# Substitutions in a minibinder against glutamate synthase

The target was the glutamate synthase [NADPH] large chain, or a portion of it.

Target sequence: MKTSPHIQEAIHALSAAFAPLNCIIQAKRKHGFSFTLVNEHGIAKHTERLYPQQYQDEAPLQAVIERVQATLAA

Starting binder sequence: SKIAKKILKKIIEVINKNVQEDVEIKQEEYSITVYFKKNGKRFEIFIDYDDEDDKFNLIVFEEIGKDLIILLMVRVGYKKLLKLIEESIKNN

All complexes described here were modelled, so the structures and binding outcomes are predictions, not measurements.

1. K66E reversed the charge of a binder loop lysine that hydrogen-bonded to the backbone of target A74. With K66E, the binder ranked far below the starting design in predicted binding. The variant could not be placed reliably on the target, so its contacts were unknown, although glutamate cannot donate a hydrogen bond as lysine does. The starting design remained the reference, meaning the best design so far, on which each new variant was built.

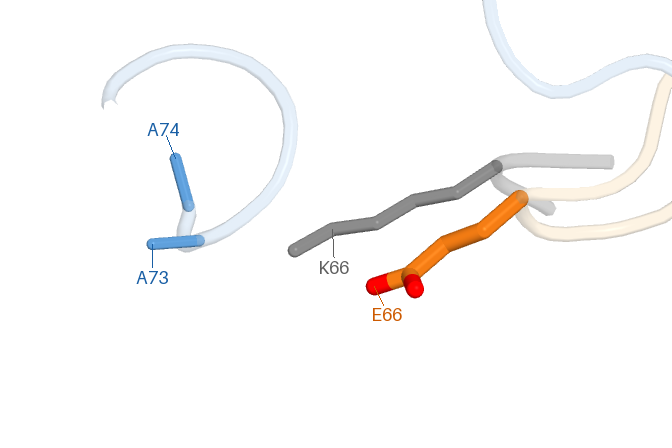
K66E is shown near target A73 and A74, with the old side chain in gray, the new one in orange and target residues in blue. Here and below, any dashes link polar atoms that lie close in one sampled model; only those that persist from model to model count as bonds in the text.

2. E28Y replaced a binder loop glutamate that lay against target Y51 and hydrogen-bonded to it. The E28Y variant was predicted to bind about as well as the reference and was not kept. The new tyrosine only grazed target Y51, which suggested that the glutamate's contacts contributed little.

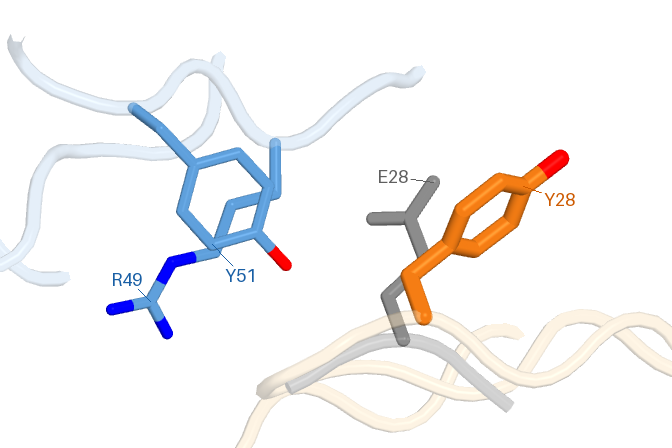
E28Y is shown with target R49 and Y51.

3. E28K and S31W were made together, changing the same glutamate and a serine in binder strand 2 that skimmed target R49 and Y51. For this pair, predicted binding got far worse, and both substitutions were dropped. No dependable model of the complex emerged. Tryptophan may have been too bulky, or lysine unwelcome near target R49, but the two effects could not be separated.

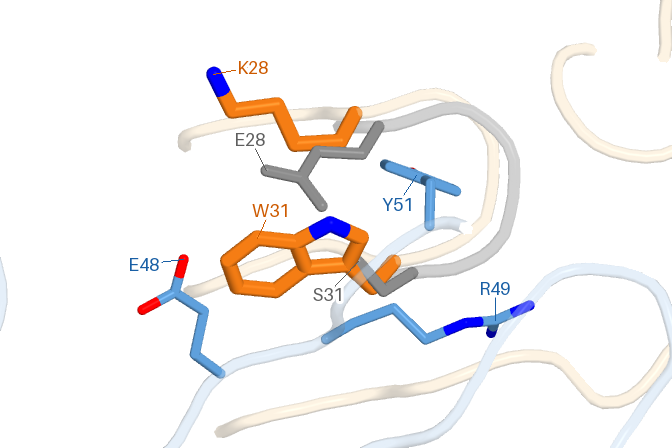
E28K and S31W are shown with target E48, R49 and Y51.

4. E52I removed a binder loop glutamate that rested against target M1 and R29 and hydrogen-bonded to the backbone of target K30. With E52I in place, the target was predicted to be engaged less well than by the reference, so E52 stayed. Isoleucine made only glancing contact with target R29 and K30. A hydrophobic side chain unable to form hydrogen bonds probably suited this basic loop poorly.

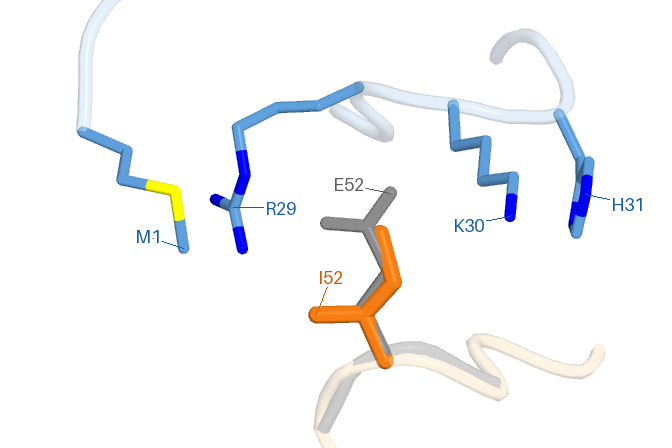
E52I is shown with target M1, R29, K30 and H31.

5. D51Y exchanged a binder loop aspartate, hydrogen-bonded to target H31, for a large aromatic residue. The prediction classed this variant as affinity-reducing, and it was set aside. The tyrosine scarcely reached target H31, and binder Y30 also lost its hydrogen bond to that histidine. The small aspartate may have supported a local shape that helped other binder residues meet the target.

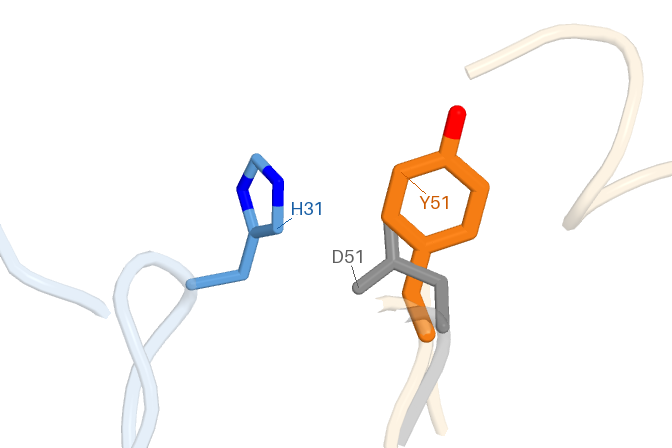
D51Y is shown with target H31.

6. N57D put a negative charge on binder strand 4, where asparagine lay against target Q26. The substitution seemed to help binding in the model, and this variant became the reference. D57 kept the contact with target Q26 and added a salt bridge to target R29. Binder D50 also settled against target H31, hydrogen-bonding to its side chain and backbone, while binder D51 lost its bond to that residue. The likely benefit was a charge complementary to the basic loop, gained with almost no change in size.

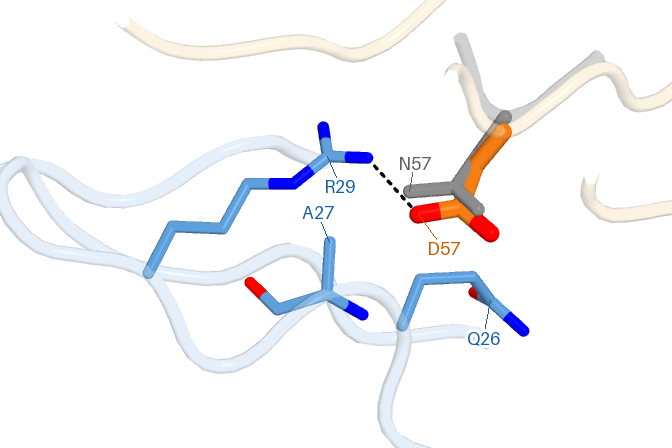
N57D is shown with target Q26, A27 and R29.

7. D57E lengthened by one carbon the binder aspartate that touched target Q26 and paired with target R29. With D57E, the binder ranked far below the reference in predicted binding, and D57 was retained. Glutamate still touched target Q26 but traded the salt bridge for a hydrogen bond to the backbone of target A27. Binder E52 now paired with target R29, yet binder D50 lost its hydrogen bonds to target H31. Charge alone was apparently insufficient if it sat at a different distance from the strand.

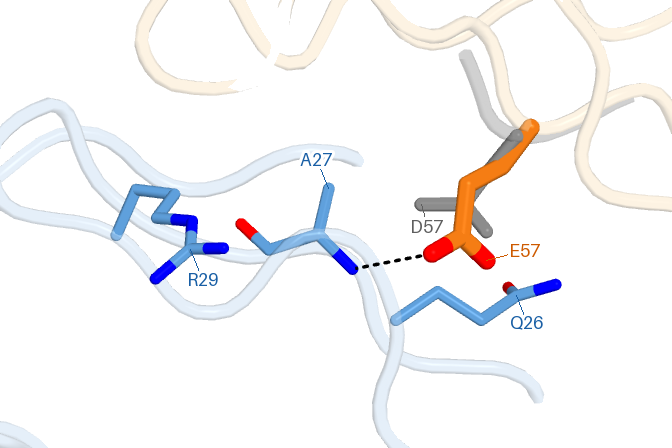
D57E is shown with target Q26, A27 and R29.

8. E29L and K66W made two binder loop positions hydrophobic. E29 had lightly brushed target Y51, and K66 had hydrogen-bonded to the backbone of target A74. The double variant was predicted to bind far worse and was discarded. Its position on the target was too uncertain to read contacts from. Together with K66E, this hinted that the lysine mattered, although E29L could have shared the blame.

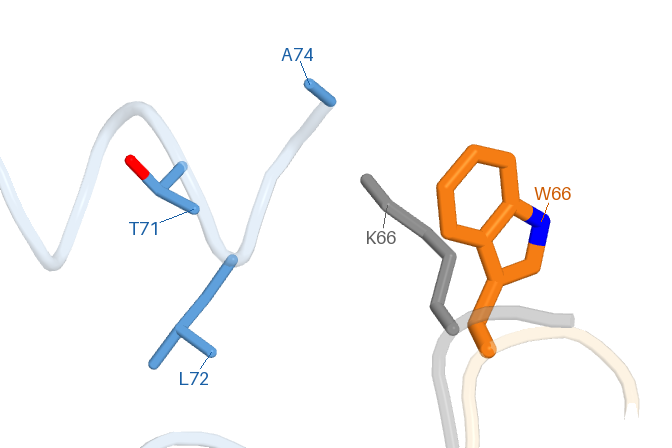
K66W is shown with target T71, L72 and A74.

9. F46H put a smaller, polar ring in binder strand 3, where phenylalanine sat against target S34 and R49. Here, computed binding got worse, so F46 stayed. Histidine hydrogen-bonded to target S34 but gave up the packing, and binder Y30 and Y49 lost backbone hydrogen bonds to target R49. The new polar contact probably could not repay the loss of a broad nonpolar surface against the target's strands.

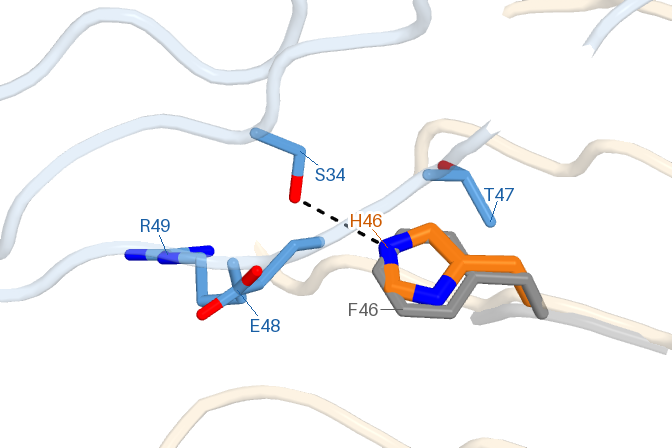
F46H is shown with target S34, T47, E48 and R49.

10. D53Q neutralized a binder loop aspartate that formed a salt bridge with target R29. With D53Q in place, modelled engagement of the target was weaker than with the reference, which was kept. Glutamine found no lasting partner. Binder D50 paired with target R29 instead and lost its hydrogen bonds to target H31, suggesting that the neighboring acids worked as a network in which removing one diverted another.

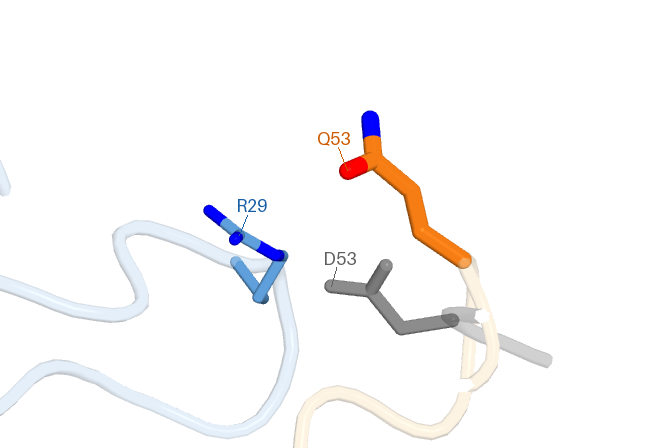
D53Q is shown with target R29.

11. S31A removed the hydroxyl from the serine in binder strand 2 that skimmed target R49 and Y51. The prediction classed the variant as affinity-enhancing, and it became the reference, now carrying N57D and S31A. Alanine nestled against target R49, although binder E28 lost its packing against target Y51. A small nonpolar group probably fitted beside the arginine better than a hydroxyl did. That reading was also consistent with the earlier setback for the pair containing S31W.

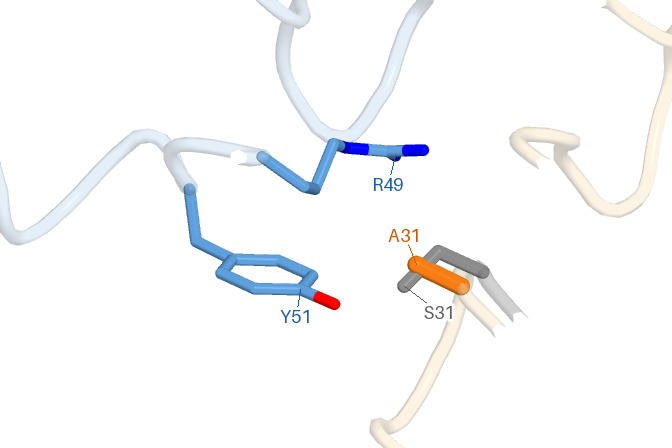
S31A is shown with target R49 and Y51.

12. D51T placed a branched, neutral residue in the binder loop, where aspartate by now only grazed target H31. The substitution seemed to hurt predicted binding and was not carried forward. Threonine made no persistent contact, and backbone hydrogen bonds were lost from binder Y30 and Y49 to target R49 and from binder D48 to target R29. As with D51Y, the aspartate's value may have lain in shaping the loop more than in touching the target.

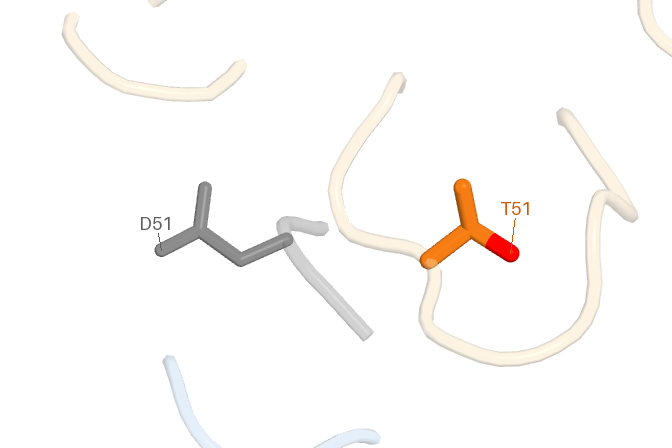
D51T is shown with the previous binder superimposed on the new pose.

13. Y49E replaced a tyrosine in binder strand 3 that made a backbone hydrogen bond to target R49. With Y49E, the binder fell far below the reference in predicted binding, so the tyrosine stayed. Glutamate had no stable contact, and the binder shifted on the target, rearranging its contacts around target Y51. Although the lost bond involved the backbone, the aromatic side chain may have held the strand in position to make it.

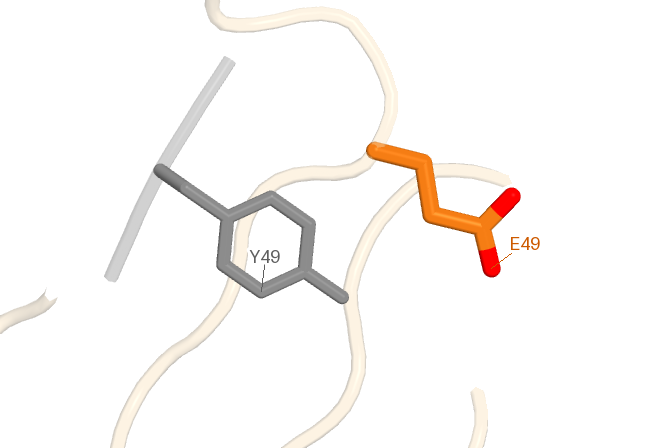
Y49E is shown with the previous binder overlaid on the new pose.

14. D57Q swapped the binder aspartate that touched target Q26 and paired with target R29 for a longer, neutral amide. The D57Q variant was expected to bind worse than the reference and was dropped. Glutamine preserved the contact with target Q26 but could not form the salt bridge. Comparing asparagine, aspartate, glutamate and glutamine suggested that this position needed both short reach and negative charge.

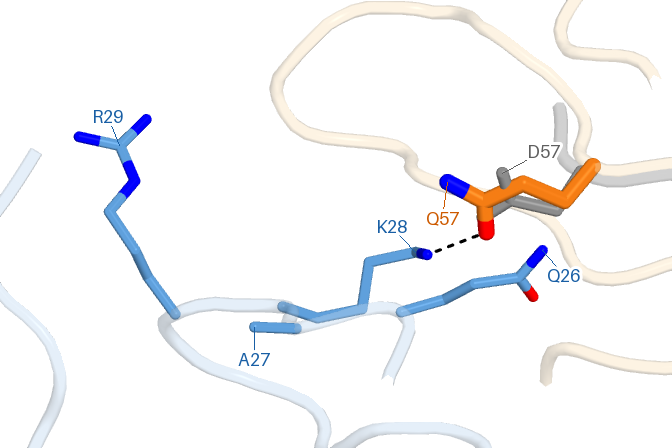
D57Q is shown with target Q26, A27, K28 and R29.

15. K5R exchanged one basic residue for another in binder helix 1, where lysine had no sustained contact with the target. Predicted binding stayed about where it was, and the reference was unchanged. Arginine found no partner on the target either, as might be expected for a conservative substitution away from the interface.

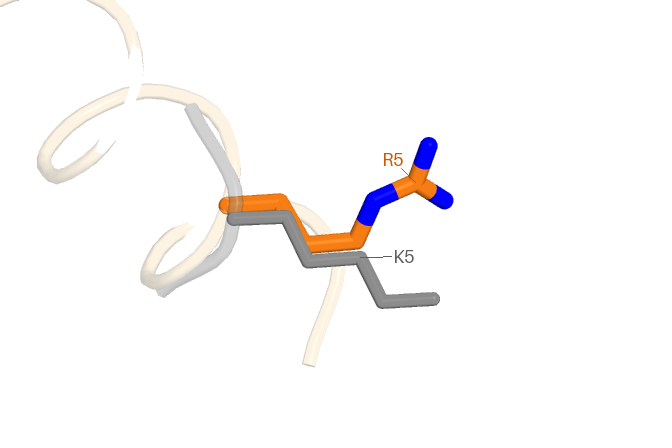
K5R is shown with no target residue near enough to draw.

16. T33Y and E44K changed residues in binder strands 2 and 3, neither of which was in regular contact with the target. With both in place, the target was predicted to be engaged better than by the reference, and both were kept. Y33 lay against target E48 and hydrogen-bonded to the backbone of target R49, whereas K44 only brushed target T47. Binder D48 gained a salt bridge to target K28 and packing against target R49, while some backbone hydrogen bonds were lost. The tyrosine's longer reach offered a plausible explanation, but neither substitution was tested alone.

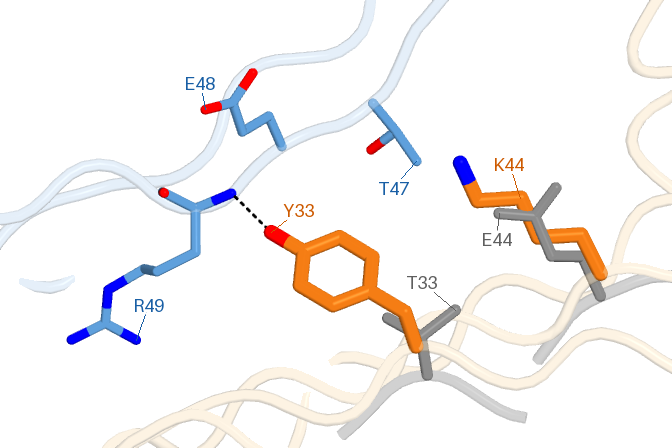
T33Y and E44K are shown with target T47, E48 and R49.

The best design overall carried S31A, T33Y, E44K and N57D. It ranked far above the starting design in predicted binding, and its interface was modelled with confidence.

Final binder sequence: SKIAKKILKKIIEVINKNVQEDVEIKQEEYAIYVYFKKNGKRFKIFIDYDDEDDKFDLIVFEEIGKDLIILLMVRVGYKKLLKLIEESIKNN

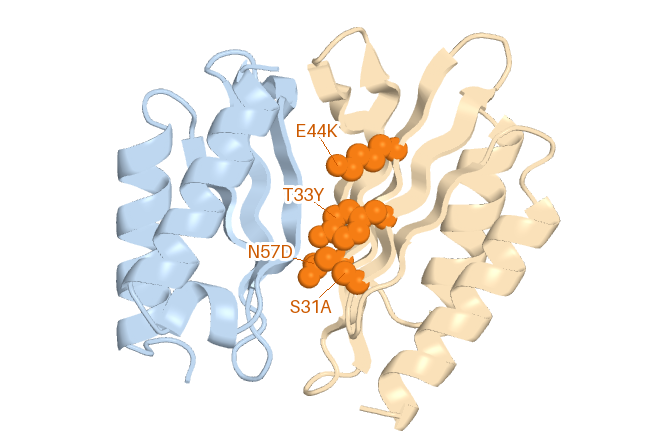
The final complex is shown with the target in pale blue, the binder in pale orange and the side chains that differ from the start as orange spheres.

The predictions favor acidic binder residues facing the target's basic loop, K28 to H31. Binder position 57 did best with aspartate, which paired first with target R29 and, in the final model, with target K28. Binder D48 bridged target K28 and R49, and binder E52 bonded to the backbone of target K30. Binder D51 and D53 also appear worth keeping, although neither had a firm contact in the final model.

Along the target's strands around S34 and T47 to R49, the predictions favor phenylalanine at binder position 46, a small nonpolar alanine at 31, tyrosine at 49, and tyrosine at 33 together with lysine at 44. Binder Y30 spanned target H31, R49 and Y51, while binder F61 and D67 to I70 covered target I43 to K45 and T47, though these binder positions were never varied. Binder K66, at the target's C-terminal end, is probably best left as lysine.

The predictions argue against lengthening or neutralizing binder D57, removing the acids at binder positions 51 to 53, and replacing binder F46 with a polar ring or binder Y49 with an acid. Less certainly, they also disfavor bulk at binder position 31.